# Fitting a nanobody to a YgjP-like metallopeptidase domain

A tryptophan near the N-terminus marked one edge of the binding site on the target, a bacterial YgjP-like metallopeptidase domain-containing protein. Nearby lay an exposed strand, a hydrophobic patch and helices bearing acidic side chains. The binder was a nanobody of 122 residues.

Target sequence: MAWALRLRVNPKIIRVQEMRRKWGSCSSSGIVTLALDLMEQDDSFQDYVIVHELLHLRFPTHGKMFKALMTAHVPGWRKHDINR

Starting nanobody: QVQLQESGGGSVQPGGSLTLSCAASGYILRIAAIGWFRQAPGKENEGVAAIAIIIGETTYADSVKGRFTISRDNAKDTVYLRMNSLKPEDTAIYYCASSRIWTAGGSTYDYWGQGTQVTVSS

A model of the two together, with the target as the first chain:
Amino acid sequence: MAWALRLRVNPKIIRVQEMRRKWGSCSSSGIVTLALDLMEQDDSFQDYVIVHELLHLRFPTHGKMFKALMTAHVPGWRKHDINR
Amino acid sequence: QVQLQESGGGSVQPGGSLTLSCAASGYILRIAAIGWFRQAPGKENEGVAAIAIIIGETTYADSVKGRFTISRDNAKDTVYLRMNSLKPEDTAIYYCASSRIWTAGGSTYDYWGQGTQVTVSS
């Protein structure tokens, strides 16, 4: 099932490129960028980063709704909430 | 450098099925989009199906909707094109192609495989 449909978000552009300080980013214009080396991480961490950045298309901050959706789609996600 | 290798082509009778594979030389998650294209003799290259690798969103040409399915495997190094209810007009060389940028309105594909022949005839 497509993540965009499950999360009810509409990304316009998705890029995969080298990133030093982040695993991903989401611009206000709807561009999601994911780190090339994210693909070397385990599946649960990949899902965490993907869902985290996609949700920023609807929820710019880490408020209650953002956290609730993270919990629903990536159970245990807080163990991944660590800077690179 | 991503390299793509198609396989699974062959000859079938009308109504038959084939599954094409597109194997990437690295993890396909280093790729934002993979598309399948085909070119019949004397015709222009046409897009058949595409998948946004990261989010799993798929698109299809009208001529193949309901008959073809694009998917990726859990190992994330191979994309498949399952072709059912094949017709003589599906006869073509099939190519997979990739991009590091997926765009909702359509992607530009920079890396191409060598192609695999699909022939549908009685």
């Amino acid at each position: 099932m497509a993540w965009a449909l499950r999360l009810r978000v509409n990304p316009k552009i998705i890029r995969v490129q080298e990133m030093r300080r982040k695993w991903g980013s989401c611009s206000s214009s709807g561009i999601v960028t994911l780190a090339l080396d994210l693909m070397e991480q385990d599946d649960s961490f990949q899902d965490y980063v993907i869902v985290h950045e996609l949700l920023h298309l609807r929820f710019p901050t880490h408020g209650k709704m953002f956290k609730a959706l993270m919990t629903a789609h990536v159970p245990g996600w807080r163990k991944h909430d660590i800077n690179r | 450098q991503v390299q793509l290798q198609e396989s699974g082509g062959g000859s079938v009778q009308p109504g038959g099925s084939l599954t094409l594979s597109c194997a990437a030389s690295g993890y396909i998650l280093r790729i934002a989009a993979i598309g399948w294209f085909r070119q019949a003799p004397g015709k222009e290259n046409e897009g058949v199906a595409a998948i946004a690798i990261i989010i799993g969103e798929t698109t299809y040409a009208d001529s193949v909707k309901g008959r073809f399915t694009i998917s990726r495997d859990n190992a994330k190094d191979t994309v498949y094109l399952r072709m059912n209810s094949l017709k003589p007009e599906d006869t073509a060389i099939y190519y997979c192609a990739s991009s590091r940028i997926w765009t909702a309105g359509g992607s530009t594909y920079d890396y191409w495989g060598q192609g695999t022949q699909v022939t549908v005839s009685s």

All structures and effects described here were computed predictions, and none was tested by experiment. Residues are numbered sequentially along each chain, not by an antibody scheme.

In the starting design, binder CDR3 ran along the target's strand, with R100, W102 and A104 making backbone hydrogen bonds to target V16, I14 and K12, respectively. I54 and I55 of CDR2 covered the hydrophobic patch. R30 of CDR1 rested on target L36 and M39, and framework K76 formed a salt bridge with target D43.

## The strand edge and the hydrophobic patch

I101V, in CDR3, rendered the binder neither more nor less potent in predicted binding. Both side chains lay against target R15, suggesting that the extra carbon of isoleucine added little. The change was not kept.

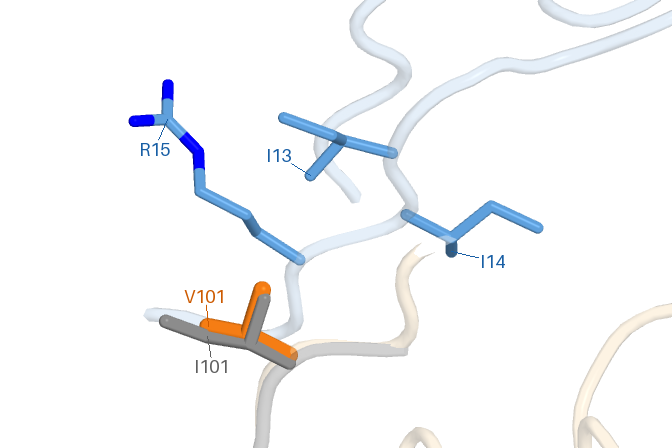
I101V beside target I13, I14 and R15, with the old side chain in gray, the new one in orange and target residues in blue. Each close-up shows one of several predicted models, with close polar atoms joined by dashes; the text follows the consensus of the predictions, so the two can differ.

For the R100Y mutant, binding was expected to be weaker than that of the starting design, which remained the best. Tyrosine preserved the backbone hydrogen bond to target V16, but its ring found no steady packing. New contacts formed elsewhere while binder I55 lost its packing against target W3, so the ring may have shifted the fit without contributing to it.

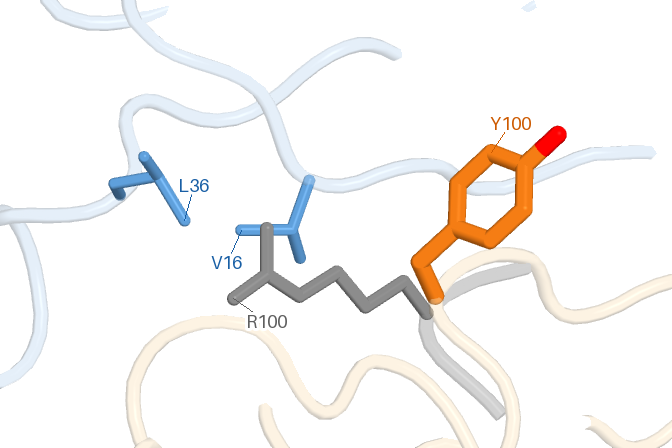
R100Y beside target V16 and L36.

Swapping in I54V, in CDR2, left a far weaker predicted binder, and the change was dropped. Isoleucine had reached target V16, L34, M39 and I50. The shorter valine missed V16, and binder I55 again slipped off target W3. In this setting, the patch was probably less well filled.

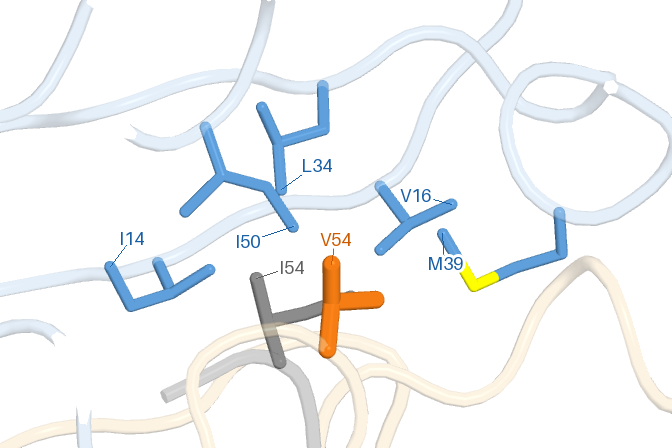
I54V among target I14, V16, L34, M39 and I50.

When the binder carried I31Y, I54V and G56R together, its predicted affinity rose, and this mutant became the best design so far. Binder positions 31 and 56 only grazed target V16 and A2, respectively, both before and after. Binder V54 held target L34 and I50 but gave up V16 and M39. In CDR3, W102 gained target K12 and I101 drew away from target R15. These contacts did not explain the gain, and this mutant alone could not assign it to any one change.

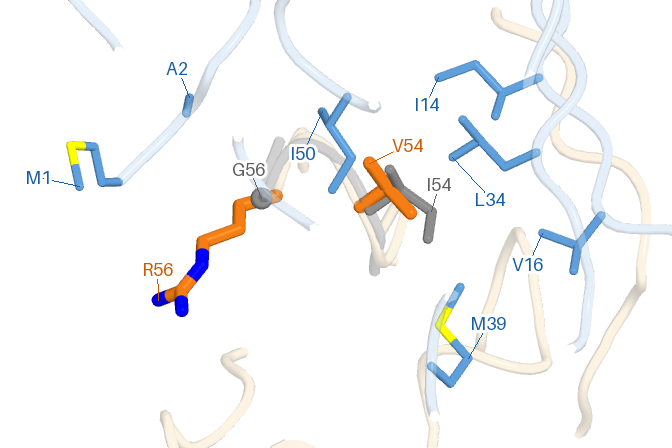
I54V and G56R with target M1, A2, I14, V16, L34, M39 and I50.

Under Y31I, R56G and R100L, computed affinity went down sharply, and the set was discarded. Binder R100 had bonded to the backbone of target V16 and by now also leaned on L36, whereas leucine did neither. The salt bridge from binder K76 to target D43 vanished too. Because the other changes undid part of the previous mutant, leucine could not take the blame alone.

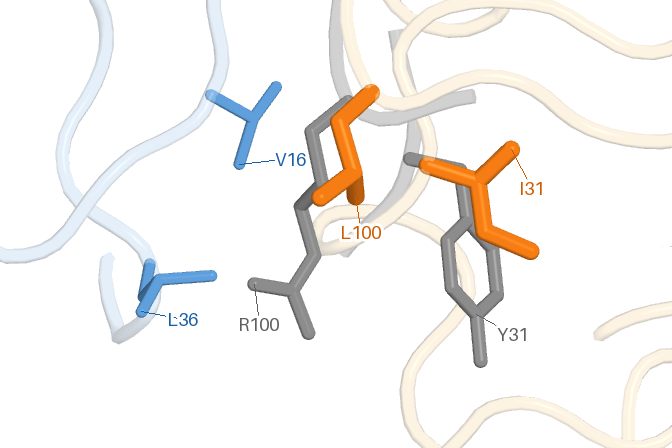
R100L and Y31I with target V16 and L36.

I101V, repeated on the best design so far, again made no clear difference to predicted binding and was not kept. Valine settled against target R15, which isoleucine now only skimmed, but restoring that contact brought no evident benefit.

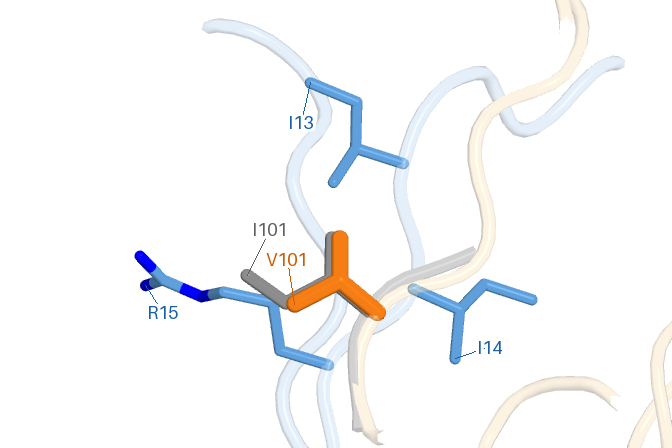
I101V beside target I13, I14 and R15.

For the I55Y mutant, expected binding was far weaker than that of the best design so far, so isoleucine stayed. It had nestled among target W3, I14 and L54 while its backbone bonded to W3. Tyrosine kept I14 and L54 and reached A4 and P11, but lost both the packing and the hydrogen bond with W3. The larger ring probably pushed CDR2 out of position.

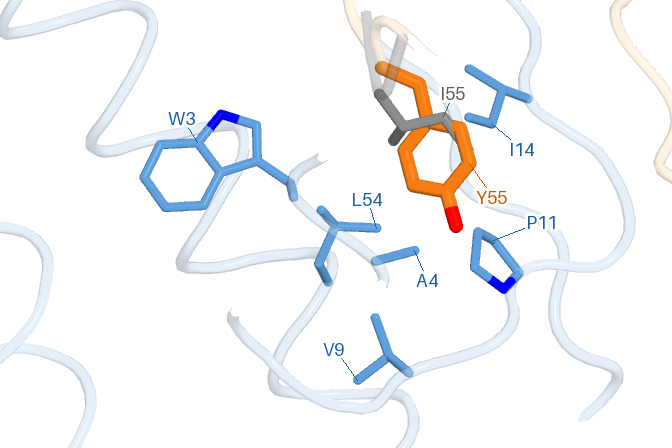
I55Y among target W3, A4, V9, P11, I14 and L54.

Swapping in R56G, I101E and T103I left the nanobody a weaker predicted binder, and none was carried forward. Binder E101 formed a salt bridge with target R15, and both E101 and I103 lay against target I13. Binder position 56 stayed marginal, while W102 lost target K12. The added contacts looked favorable and did not account for the decline.

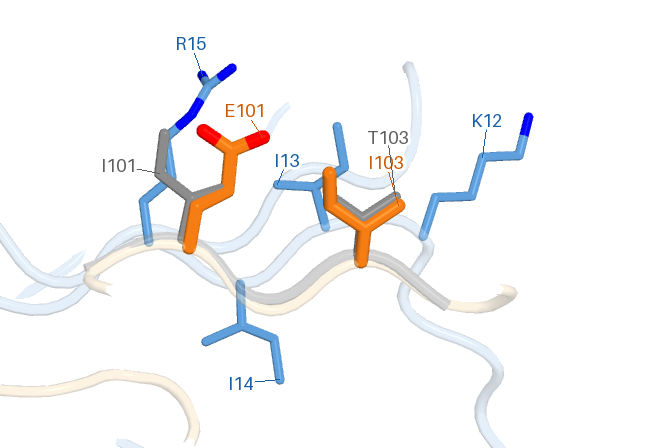
I101E and T103I along target K12, I13, I14 and R15.

When the best design so far carried R100Y, its predicted affinity rose, and the change was adopted. Tyrosine kept arginine's backbone bond to target V16 and its contact with L36, and added packing against V16. Binder Y27 also met target E40, although binder L29 left target M39 and the K76 salt bridge was lost. The same change had hurt the starting design, where the ring lacked this packing. Its value apparently depended on whether the surrounding loops let it lie against these nonpolar side chains.

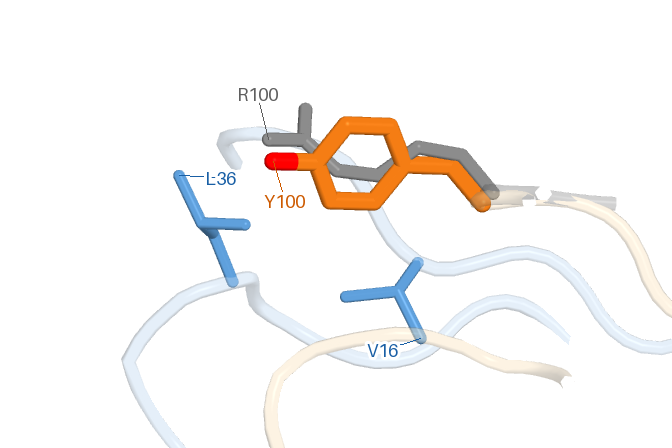
R100Y beside target V16 and L36.

## CDR1 and its neighbors on the target

Under L29M, modelled affinity held steady, and leucine was retained. Methionine reached target M39, which leucine had only brushed, and binder K76 regained polar contacts with target D43 and Q46. These additions seemed to carry little net weight.

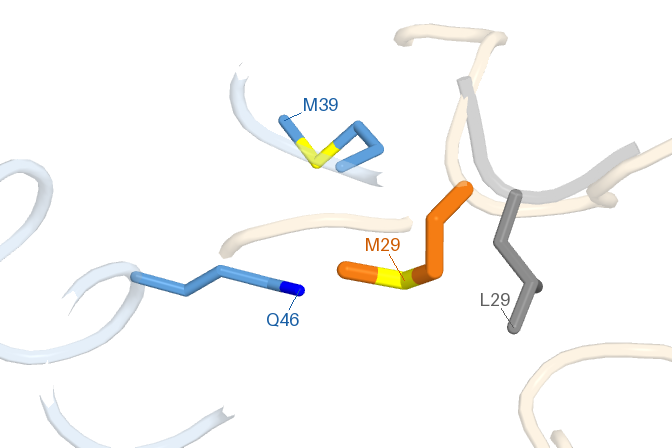
L29M near target M39 and Q46.

A32N rendered the binder far less potent in predicted binding and was rejected. Alanine had sat lightly beside target I14 and V16. Asparagine hydrogen-bonded to the I14 backbone and pressed on V16, but binder Y27, I55 and Y100 lost their packing against target E40, W3 and L36, respectively. Making room for a larger polar group probably disturbed all three loops.

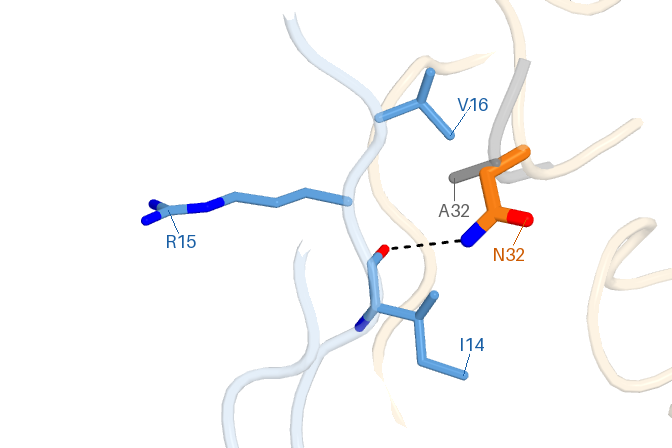
A32N beside target I14, R15 and V16.

For the I28T mutant, binding was expected to be stronger, and it became the best design so far. Isoleucine had made no lasting contact, whereas threonine lay against target E40 in place of binder Y27. Farther away, binder R56 settled on target W3, binder I55 traded packing on target W3 and I14 for P11, and the K76 salt bridge returned. A small polar residue may have suited the acidic helix better, although the wider adjustment could also have supplied the gain.

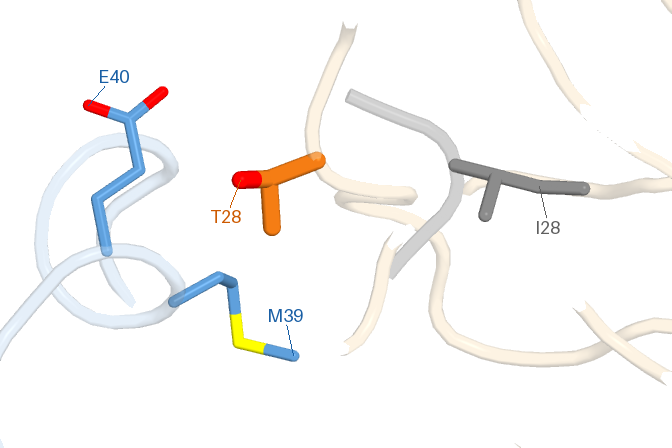
I28T near target M39 and E40, with the old binder laid onto the new pose.

## The middle of CDR3

Swapping in W102D left a far weaker predicted binder, for which no reliable bound arrangement emerged. Tryptophan had spread across target P11, K12 and I14 while bonding to the I14 backbone. A short, charged aspartate presumably could not replace that broad nonpolar surface, and tryptophan stayed.

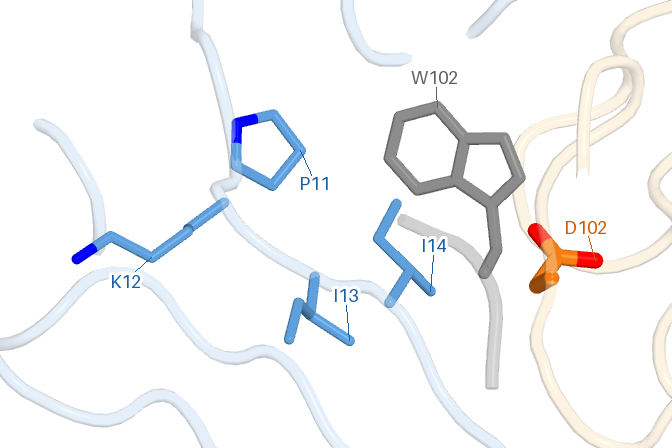
W102D with target P11, K12, I13 and I14.

When the binder carried I101D, its predicted affinity fell steeply, and the change was dropped. Isoleucine had only skimmed the strand, whereas aspartate made a salt bridge with target R15. Meanwhile CDR2 rearranged, with R56 leaving target W3. Isoleucine and valine both favor an extended backbone and aspartate does not, so strand geometry may have mattered more here than charge pairing.

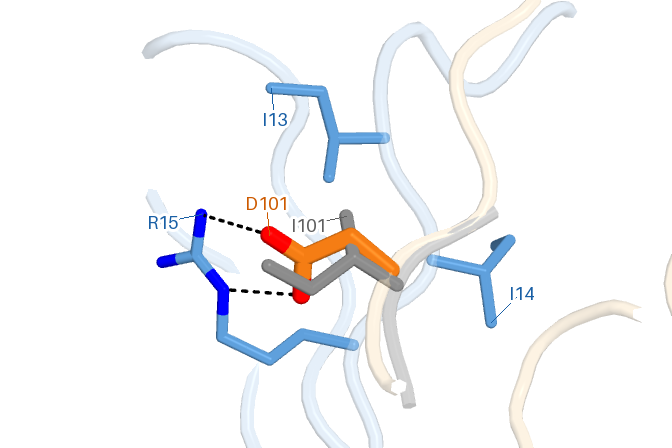
I101D beside target I13, I14 and R15.

## Across the three loops

Under Y31I, computed affinity went down sharply, so tyrosine was retained. It had touched target V16 and M39 only lightly, and isoleucine made no steady contact. However, binder R30 lost its packing on target M39 and E40 and its salt bridge to E40. This reversal isolated a contribution from Y31, which plausibly held its CDR1 neighbor in place.

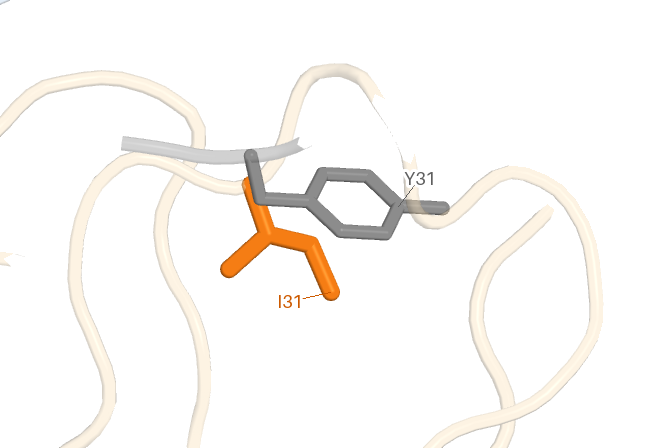
Y31I, with no target residue near enough to be drawn.

R56G rendered the binder less potent in predicted binding and was not kept. Arginine by now lay on target W3 and formed a salt bridge with target D47, while glycine merely grazed A2. A long side chain with a positive tip seemed well matched to an aromatic ring beside an acid.

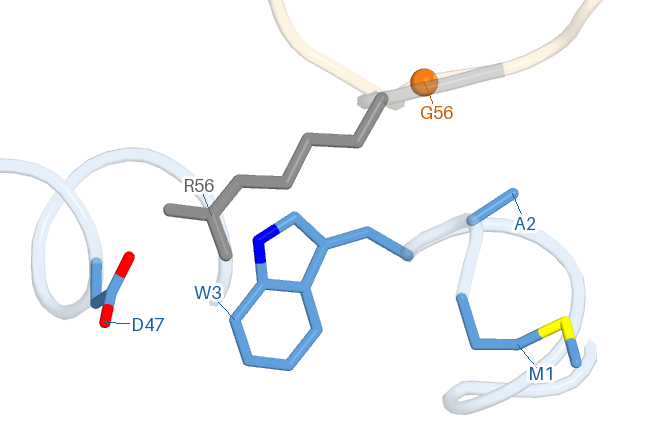
R56G with target M1, A2, W3 and D47.

For the mutant combining Y31M, R56S and W102M, expected binding was far weaker than that of the best design so far, and the set was discarded. The binder could not be placed with confidence, so its new contacts were unknown. Each position had already been sensitive to a single change, and their shares in this loss could not be separated.

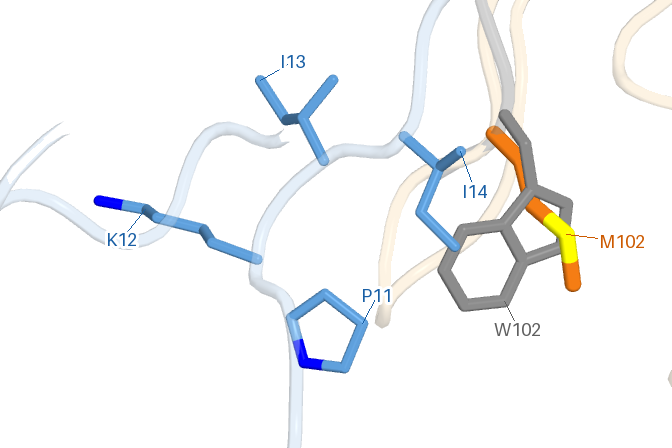
W102M with target P11, K12, I13 and I14.

Swapping in Y100H left a far weaker predicted binder, so tyrosine stayed. Histidine kept the backbone bond to target V16 but lost the packing against V16 and L36, and contacts shifted in CDR1 and CDR2. Its smaller, more polar ring probably covered this surface poorly.

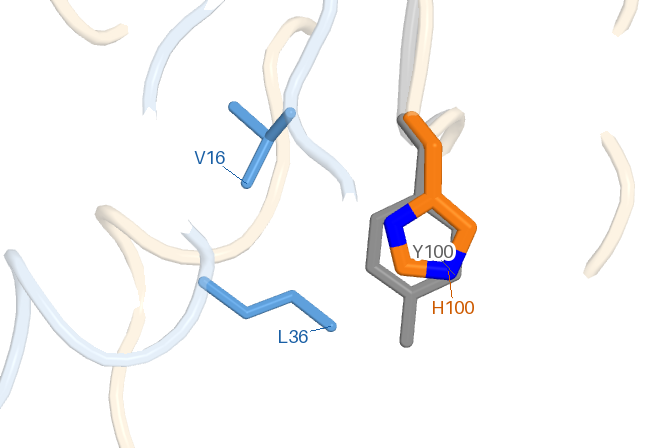
Y100H beside target V16 and L36.

When the binder carried I53R, R56E and Y100F, its predicted affinity fell greatly, and the mutant was set aside. No trustworthy complex was obtained. I53R put a charge near target M39, R56E put an acid where arginine had paired with target D47, and Y100F removed a hydroxyl. Charge repulsion was a plausible cause, but no change was isolated.

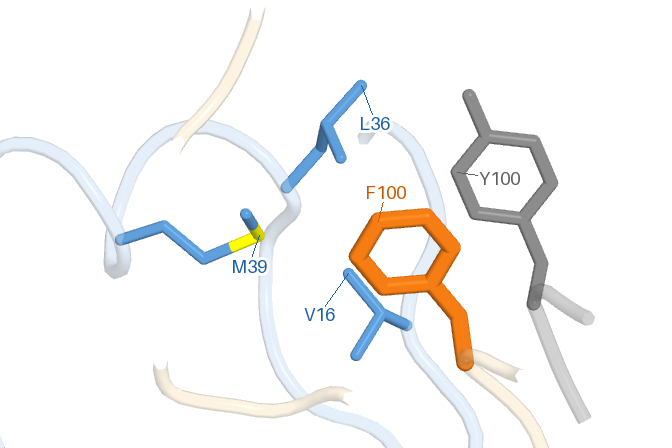
Y100F with target V16, L36 and M39.

## The whole interface

The best design overall carried I28T, I31Y, I54V, G56R and R100Y. It was predicted to bind far better than the starting nanobody, with a confidently modelled interface.

Final nanobody: QVQLQESGGGSVQPGGSLTLSCAASGYTLRYAAIGWFRQAPGKENEGVAAIAIVIRETTYADSVKGRFTISRDNAKDTVYLRMNSLKPEDTAIYYCASSYIWTAGGSTYDYWGQGTQVTVSS

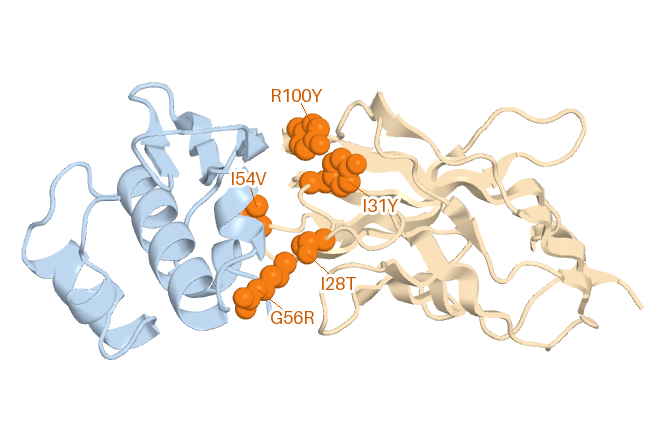
The whole final complex, with the target in pale blue, the binder in pale orange and side chains that differ from the start as orange spheres.

Along the target's strand, the predictions favored backbone pairing through binder positions 100, 102 and 104. They preferred a broad aromatic tryptophan at 102, isoleucine or valine at 101, and tyrosine at 100 provided its ring could reach target V16 and L36.

Over the hydrophobic patch, they favored branched aliphatic residues at binder positions 54 and 55, with the backbone of 55 bonded to target W3, and arginine at 56 spanning target W3 and D47. Valine at 54 was harmful alone and was carried forward only alongside other changes, so it was never shown to be an improvement. At the acidic helix, the favored binder had threonine at 28 and arginine at 30 against target E40, tyrosine at 31 as their apparent support, and K76 paired with target D43.

The predictions argued against greater bulk at binder positions 32 and 55, aspartate at 101 or 102, histidine at 100 and glycine at 56. An added hydrogen bond or salt bridge did not by itself improve predicted binding, and each was best judged by what happened to the rest of the interface.